Engineer: How does a small helical binder cover a site that mixes clustered carboxylates, arginines, exposed strand backbone and a loop tyrosine? The target is the pG1 pseudoGTPase domain of human Rho GTPase-activating protein 5, and ours is a two-helix minibinder of 64 residues.

Target sequence: STNIDKVNLFILGKDGLAQELANEIRTQSTDDEYALDGKIYELDLRPVDAKSPYFLSQLWTAAFKPHGCFCVFNSIESLSFIGEFIGKIRTEASQIRKDKYMANLPFTLILANQRDSISKNLPILRHQGQQLANKLQCPFVDVPAGTYPRKFNETQIKQALRGVLESVKHNLDV

Starting binder: RERRRRLFARFRRFLRKRFRRLQEAFNRLEQDGGDPGAVERVVRRMQALDRFIAEFDRFVERNQ

Predicted structure:
Amino acid sequence: STNIDKVNLFILGKDGLAQELANEIRTQSTDDEYALDGKIYELDLRPVDAKSPYFLSQLWTAAFKPHGCFCVFNSIESLSFIGEFIGKIRTEASQIRKDKYMANLPFTLILANQRDSISKNLPILRHQGQQLANKLQCPFVDVPAGTYPRKFNETQIKQALRGVLESVKHNLDV
Amino acid sequence: RERRRRLFARFRRFLRKRFRRLQEAFNRLEQDGGDPGAVERVVRRMQALDRFIAEFDRFVERNQ
Repeated sequence: STNIDKVNLFILGKDGLAQELANEIRTQSTDDEYALDGKIYELDLRPVDAKSPYFLSQLWTAAFKPHGCFCVFNSIESLSFIGEFIGKIRTEASQIRKDKYMANLPFTLILANQRDSISKNLPILRHQGQQLANKLQCPFVDVPAGTYPRKFNETQIKQALRGVLESVKHNLDV
Repeated sequence: RERRRRLFARFRRFLRKRFRRLQEAFNRLEQDGGDPGAVERVVRRMQALDRFIAEFDRFVERNQ
């Protein structure tokens, strides 16, 4: 039988941004199947508003083992929030639960560079996002708006997904 | 013959759609400053459904 690789992703964001990104990826999918580079993946996307402490309880369920986490921001506040929560996840995994898998969970920082947010702070925000990504040693993807009415450029979303999917394949090959 | 596999796939899609609706409810409650009790109840339902889907997937895998 043709096996479809299952990929589990948390999407962490603020003010509904995680849900918006999940919705966009689902628009590019058919029944949760996402085609990329000649392969089909079943994506289990779990967008979480990072305001809640219950995010951690969702990470450590026996039923869901994430392969990666997209962290999406569009403001200094949401970027700071993401940094705080990644720190909490890594500390909880490494020091409290002693969970090597979760301690090494790949993160990807995504700047939601939306057209309706024309801000003189964008260069500063992009710079700080890149600095945080460098500090955390994770990829950074700048995703501009797509063609109306899409909020996210499809090419850059595929780039972000490709990074996670390549990581999953590499780990399986090892 | 292959009807069983199609019924399993259809039921699984139904369960995943139900889970997605719970995820959306959780996020709305969190954004709107929802009652902590209501948030906790949604989380419990998500966890229960998540466990059920995992058990269903194992059942399907054993009965391919």

Analyst: The binder's first helix runs from the target's acidic patch around Asp32 and Glu42, past Arg46, toward Tyr54. Its second helix meets target loops at Tyr54 and Ala63. All structures and binding effects here come from a structure prediction model, not from laboratory measurement. Each round alters the best binder so far, the incumbent, and is compared with it.

Engineer: We begin with p.Glu24Asp in the first helix, where the glutamate grazes target Gln19. What happens?

Analyst: Predicted binding is unchanged, and the starting design stays. Aspartate also just brushes Gln19, so side-chain length seems to matter little in this setting.

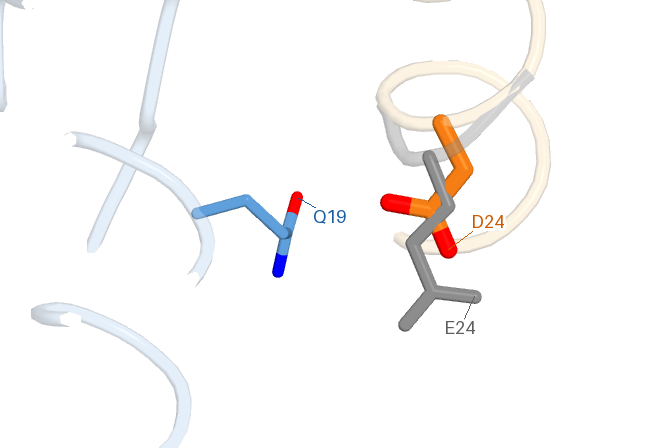
The p.Glu24Asp change beside target Gln19, with the old side chain gray, the new one orange and target residues blue. In every panel, a dashed line is a polar contact in that particular model; the description keeps to bonds found in a majority of the models.

Engineer: What about p.Phe26Met? That first-helix ring rests against target Tyr54.

Analyst: It ranks about the same and is not kept. Methionine leans on target Gln58 instead, and the backbone of binder Pro36 hydrogen-bonds to Tyr54. Binder Asn27 loses its bonds to the target backbone, so gains and losses may cancel.

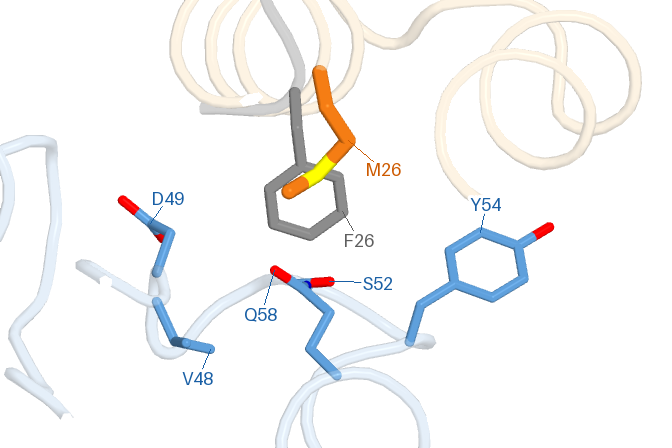
The p.Phe26Met change with target Ser52, Tyr54 and Gln58.

Engineer: In the second helix, Val43 also touches target Tyr54. How does p.Val43Phe fare?

Analyst: Predicted affinity rises sharply, making this the incumbent. Phenylalanine keeps the Tyr54 contact and reaches target Ser57 and Gln58 too. The larger ring probably buries surface that valine is too short to cover.

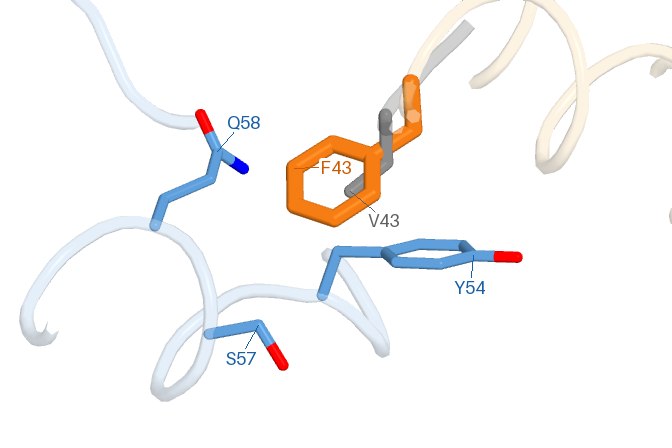
The p.Val43Phe change with target Tyr54, Ser57 and Gln58.

Engineer: On that background, Glu24 lies against target Gln19. What does p.Glu24Asp do here?

Analyst: The predicted effect is neutral, so the incumbent holds. Aspartate hydrogen-bonds to Gln19, while binder Arg12 loses its salt bridge to target Glu42. These and other rearrangements apparently balance out.

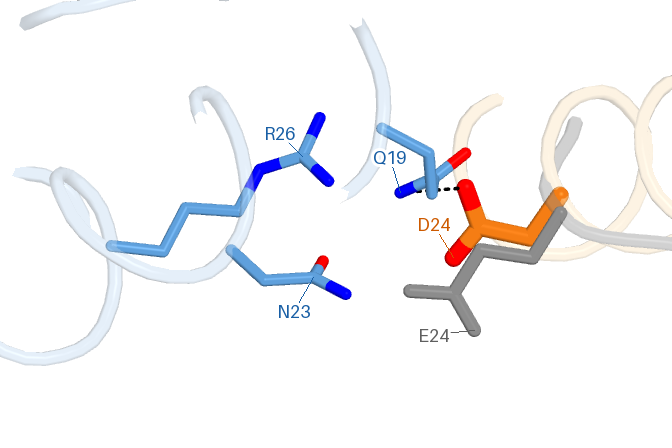
The p.Glu24Asp change near target Gln19, Asn23 and Arg26.

Engineer: Next come p.Arg16Ala, p.Glu24Asp and p.Asn63Gln together. First-helix Arg16 forms salt bridges with target Asp32, Glu42 and Asp44 and bonds to the Leu43 backbone. Glu24 touches target Gln19, and Asn63 has no steady partner.

Analyst: The combination ranks better, and all three carry forward. Ala16 only skims target Asp44, Asp24 bonds to target Gln19 and pairs with Arg26, and Gln63 stays uninvolved. Binder Arg13 and Lys17 gain salt bridges to target Glu33 and Asp31, respectively. Removing a bulky arginine may let its neighbours settle, though no single change can take the credit.

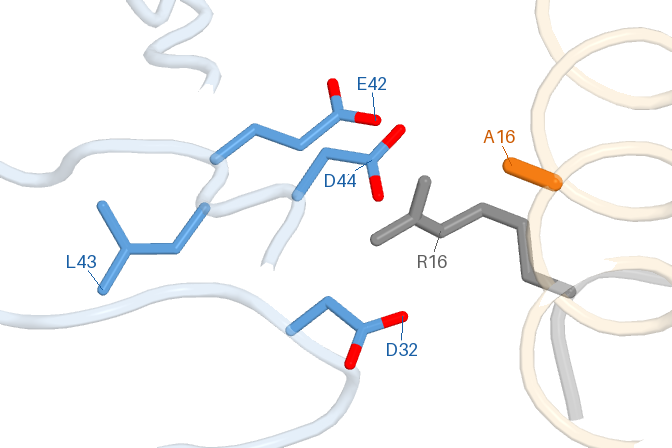
The p.Arg16Ala change with target Asp32, Glu42, Leu43 and Asp44.

Engineer: Then p.Arg20Tyr, p.Phe26Ile and p.Gln31Ser, all in the first helix? Arg20 lies along target Arg26 and pairs with Asp32, Phe26 meets target Tyr54, and Gln31 grazes target Asp15 and Gly16.

Analyst: This ranks far worse and is dropped. The model cannot place the binder reliably, so there are no new contacts to interpret. Losing the salt bridge and the aromatic contact together could be responsible, but that is conjecture.

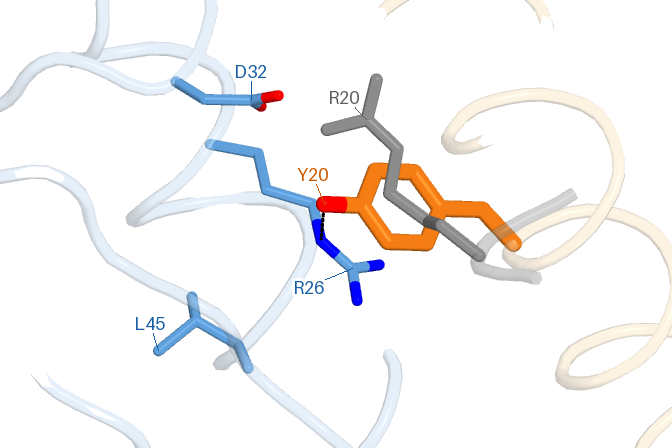
The p.Arg20Tyr change with target Arg26, Asp32 and Leu45.

Engineer: Consider p.Arg13Asn, p.Glu40Leu and p.Asp50Asn. Arg13 pairs with target Asp31, Glu33 and Glu42. In the second helix, Glu40 touches target Tyr54, while Asp50 pairs with target Arg46 and sits against the loop from Thr61 to Ala63, bonding to its backbone.

Analyst: Predicted binding is reduced, and the incumbent stays. Asn13 hardly reaches the acidic patch, Leu40 still touches Tyr54, and Asn50 hydrogen-bonds to Arg46 and Thr61. Neutral amides cannot form salt bridges, a plausible cost, although the changes are not separated.

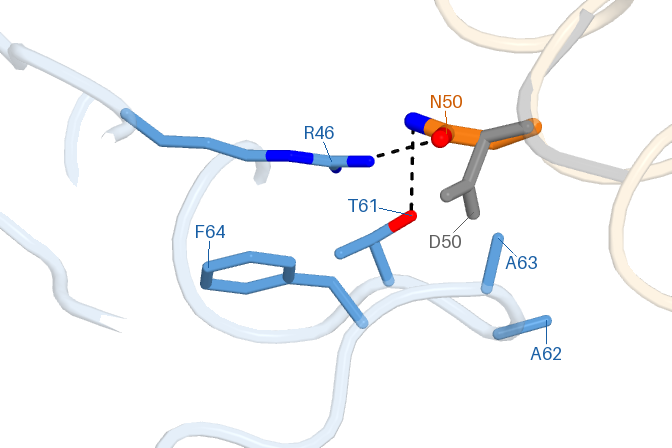
The p.Asp50Asn change with target Arg46 and the loop from Thr61 to Phe64.

Engineer: How about p.Phe19Gln, p.Arg20Glu and p.Ala54Leu? First-helix Phe19 covers target Arg46, Arg20 sits by target Arg26 and Asp32, and second-helix Ala54 meets target Ala62 and Ala63.

Analyst: The predicted effect is negative, so none is kept. Binder Gln19 makes scant contact with Arg46, and Leu54 retains Ala63. Glu20 gains a salt bridge to Arg26 but puts its negative charge beside Asp32. That repulsion may outweigh the new pair, though the other changes could contribute.

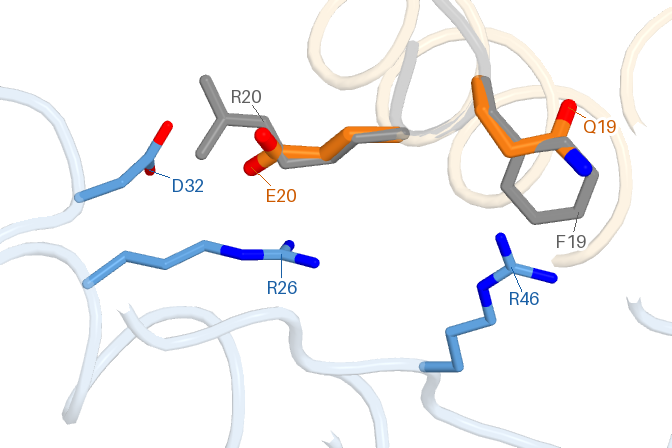
The p.Arg20Glu and p.Phe19Gln changes with target Arg26, Asp32 and Arg46.

Engineer: First-helix Asn27 hydrogen-bonds to target Gln19 and the Pro47 backbone. What follows from p.Asn27Val?

Analyst: Predicted affinity falls steeply, so asparagine remains. Valine rests against Gln19, but its side chain cannot hydrogen-bond, and distant salt bridges from binder Arg13 and Lys17 disappear. The amide probably helps hold the whole helix in register.

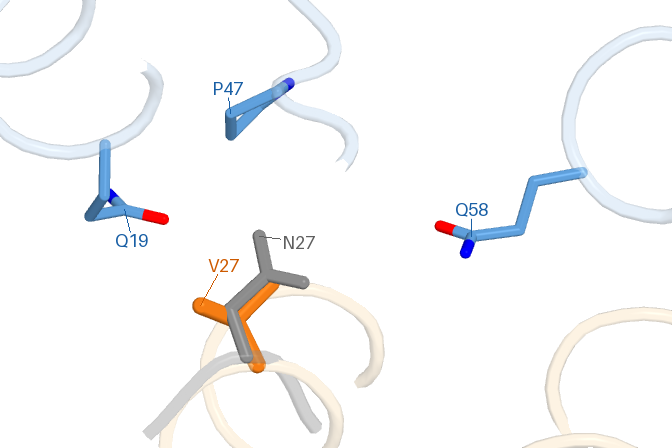
The p.Asn27Val change with target Gln19, Pro47 and Gln58.

Engineer: And p.Phe19Tyr, adding a hydroxyl to the ring over target Arg46?

Analyst: It ranks level with the incumbent, which stays. Tyrosine covers Arg46 as phenylalanine does, and the hydroxyl appears to add nothing useful.

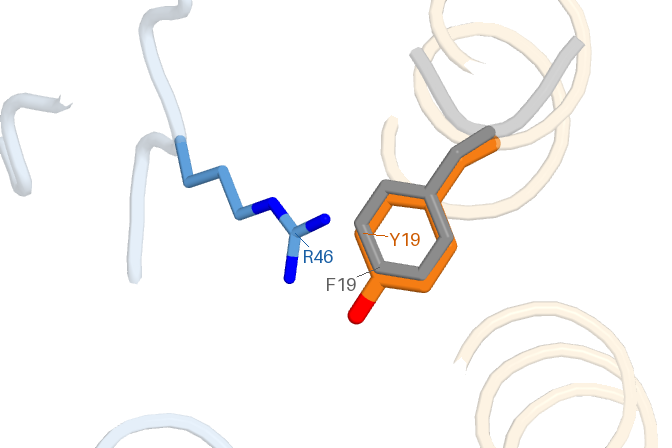
The p.Phe19Tyr change beside target Arg46.

Engineer: Binder Ala16 is in only light contact with target Asp44. What does p.Ala16Tyr give?

Analyst: A design that ranks worse, so alanine is retained. Tyrosine lies against target Asp32 and Asp44 and hydrogen-bonds to Arg26 and the Leu45 backbone. Those added contacts do not explain the result. Perhaps bulk here crowds the interface or strips water from the carboxylates.

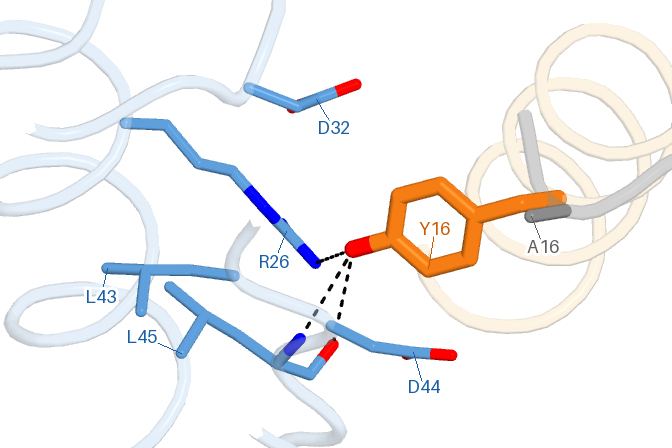
The p.Ala16Tyr change with target Arg26, Asp32, Asp44 and Leu45.

Engineer: Now take p.Arg13Lys, p.Phe19Tyr and p.Gln23Ser. Arg13 spans target Asp31, Glu33 and Glu42. Phe19 and its first-helix neighbour Gln23 touch target Arg46, and Gln23 also bonds to the target's Pro47 backbone.

Analyst: Together they leave predicted binding unchanged and are not adopted. Lys13 concentrates on Asp31, Tyr19 keeps Arg46, and Ser23 scarcely reaches Pro47. Binder Gln31 gains contacts with target Asp15 and Gly16, possibly offsetting losses that include binder Asp50's salt bridge.

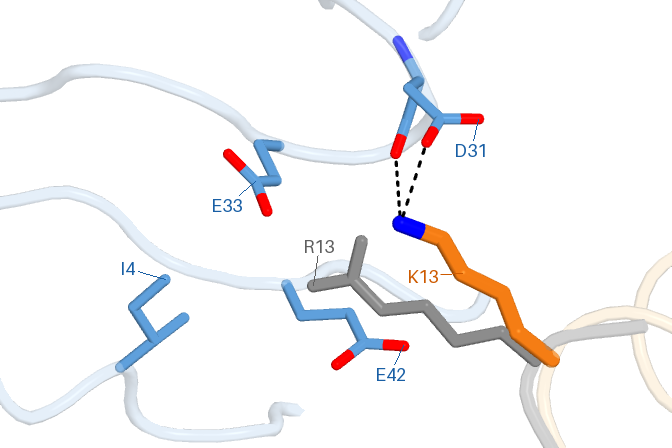
The p.Arg13Lys change with target Asp31, Glu33 and Glu42.

Engineer: What of p.Ala54Tyr, where the binder's methyl group meets target Ala62 and Ala63?

Analyst: The ranking hardly moves, and alanine stays. The new ring touches the same alanines, suggesting that this position has room for bulk but little to gain from it.

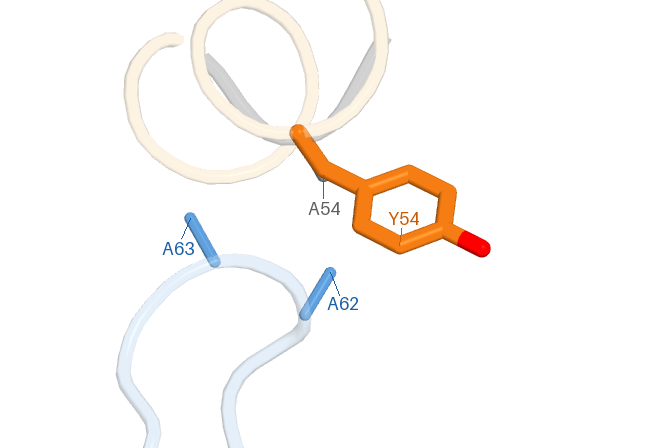
The p.Ala54Tyr change beside target Ala62 and Ala63.

Engineer: First-helix Arg12 sits near another positive charge, target Lys6. How does p.Arg12Glu turn out?

Analyst: Predicted affinity falls, and the change is discarded. Glutamate finds no lasting partner, and binder Arg13 and Lys17 both lose target Asp31. The wider acidic patch may matter more than the nearby lysine, favoring positive charge on this stretch.

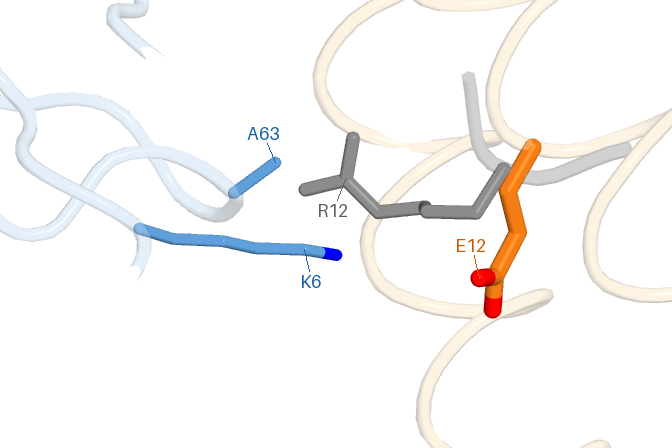
The p.Arg12Glu change with target Lys6 and Ala63.

Engineer: Suppose p.Phe19Gln comes alone, replacing the ring against target Arg46.

Analyst: Then the predicted effect is neutral, and the incumbent stands. Glutamine also lies along Arg46, so a ring seems unnecessary. This points to p.Arg20Glu or p.Ala54Leu in the earlier combination, more likely the former, since binder position 54 tolerates tyrosine.

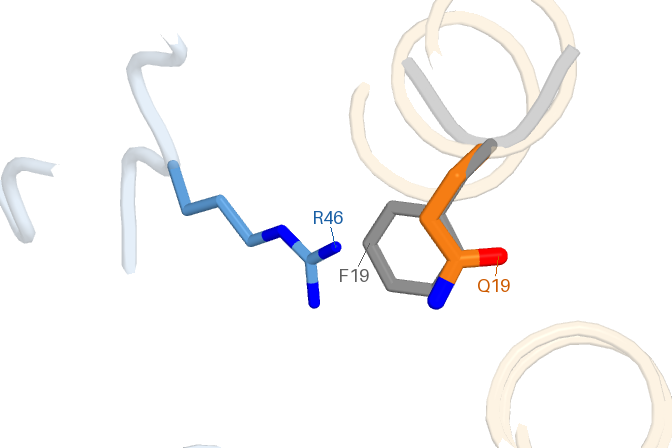
The p.Phe19Gln change beside target Arg46.

Engineer: Another round combines p.Phe26Leu, p.Asn27Gln and p.Arg41Ala. Phe26 touches target Tyr54, Asn27 bonds to target Gln19 and Pro47, and second-helix Arg41 has no regular target contact.

Analyst: That set ranks worse and is left behind. Leu26 merely brushes target Gln58, Ala41 makes no steady contact, and Gln27 touches Gln19 without the original hydrogen bonds. An extra methylene may misplace the amide, which would fit the valine result, but the blame could be shared.

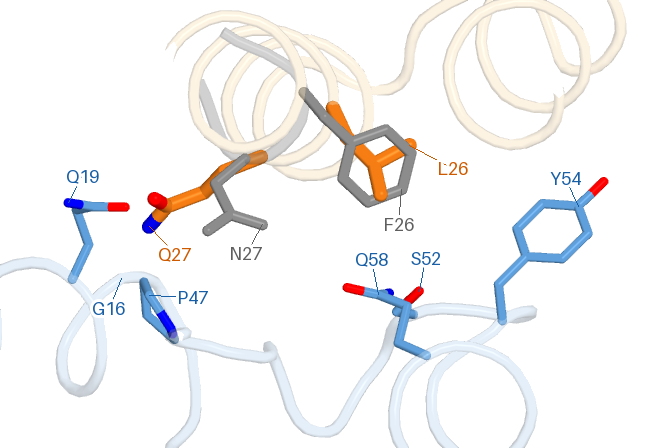
The p.Asn27Gln and p.Phe26Leu changes with target Gln19, Pro47, Tyr54 and Gln58.

Engineer: What happens with p.Arg20Lys, p.Asp24Leu and p.Asn27Met? Arg20 pairs with target Asp32, Asp24 engages target Gln19 and Arg26, and Asn27 bonds to target Gln19 and Pro47.

Analyst: Predicted binding is reduced, leaving the incumbent in place. The binder shifts: Lys20 pairs with target Asp44 close to Arg46, Leu24 meets target Pro47, and Met27 covers target Pro47 and Val48. Nonpolar side chains probably cannot replace the directional bonds that position this helix, though individual effects are unresolved.

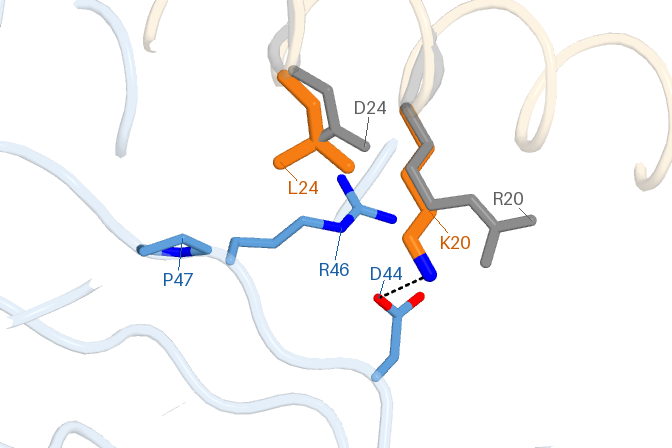
The p.Arg20Lys and p.Asp24Leu changes with target Asp44, Arg46 and Pro47, the old binder laid onto the new pose.

Engineer: First-helix Lys17 has a salt bridge to target Asp31. What about p.Lys17Arg?

Analyst: Predicted binding is slightly improved, and this becomes the incumbent. Arg17 pairs with target Asp32 instead, while binder Arg13 releases Asp31 and settles against target Glu33. The broader guanidinium group may fit the acidic loop a little better.

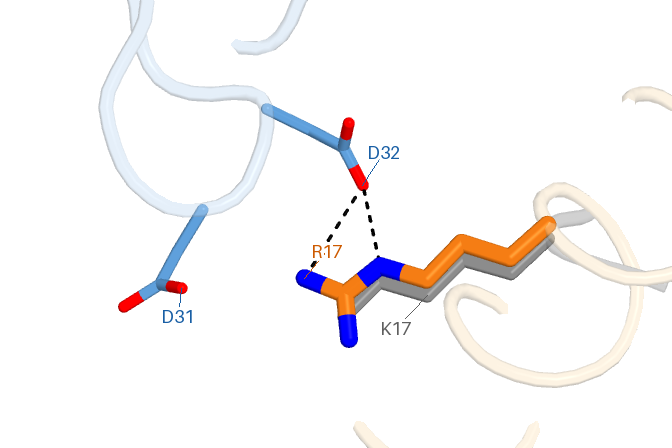
The p.Lys17Arg change with target Asp31 and Asp32.

Engineer: And p.Arg13Lys, p.Asp24Glu and p.Glu55Asp? Arg13 now pairs with target Glu33 and Glu42, Asp24 engages target Gln19 and Arg26, and second-helix Glu55 has no steady partner.

Analyst: The predicted effect is slightly negative, so they are not kept. Lys13 holds only Glu33, Glu24 keeps Arg26 but loses the Gln19 bond, and Asp55 remains uninvolved. Either lost interaction might account for the small decline.

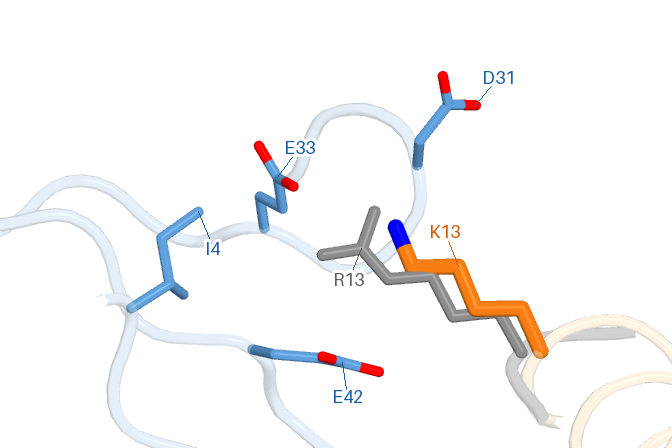
The p.Arg13Lys change near target Ile4, Asp31, Glu33 and Glu42.

Engineer: Which design is best overall?

Analyst: The one carrying p.Arg16Ala, p.Lys17Arg, p.Glu24Asp, p.Val43Phe and p.Asn63Gln. It ranks far better than the start, and its interface is predicted with confidence.

Final binder: RERRRRLFARFRRFLARRFRRLQDAFNRLEQDGGDPGAVERVFRRMQALDRFIAEFDRFVERQQ

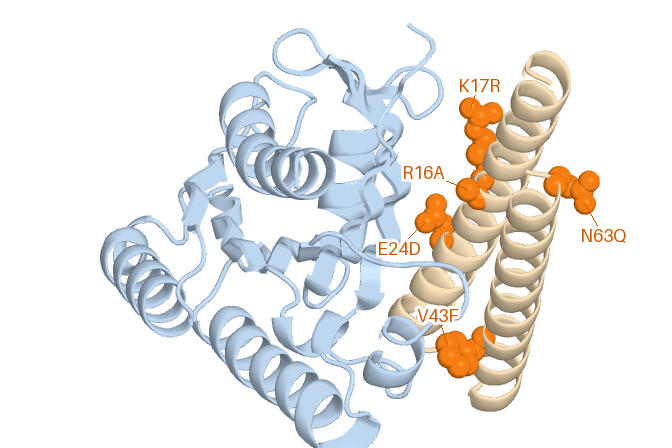
The whole final complex, with the target pale blue, the binder pale orange and side chains that differ from the start as orange spheres.

Engineer: So what does this target want from a binder?

Analyst: The predictions most clearly favor phenylalanine at binder position 43, against target Tyr54, Ser57 and Gln58, and asparagine at 27, bonded to target Gln19 and the Pro47 backbone. They also favor positive charge toward the acidic patch, with arginines at binder positions 12, 13, 17 and 20 around a small residue at 16. The evidence for 13 and 20 comes only from combined changes.

Binder Asp24 pairs with target Arg26, Asp50 meets target Arg46 and the Ala63 loop, and Phe26 adjoins target Tyr54, although none is shown to be essential alone. Binder positions 19 and 54 are more permissive, accepting tyrosine and, at 19, glutamine.

The predictions argue against a bulky ring at binder position 16, a nonpolar or longer side chain at 27, and an acid at 12 or, less certainly, 20. They favor matching the charge of the whole neighbourhood and preserving well-placed hydrogen bonds over simply adding contacts.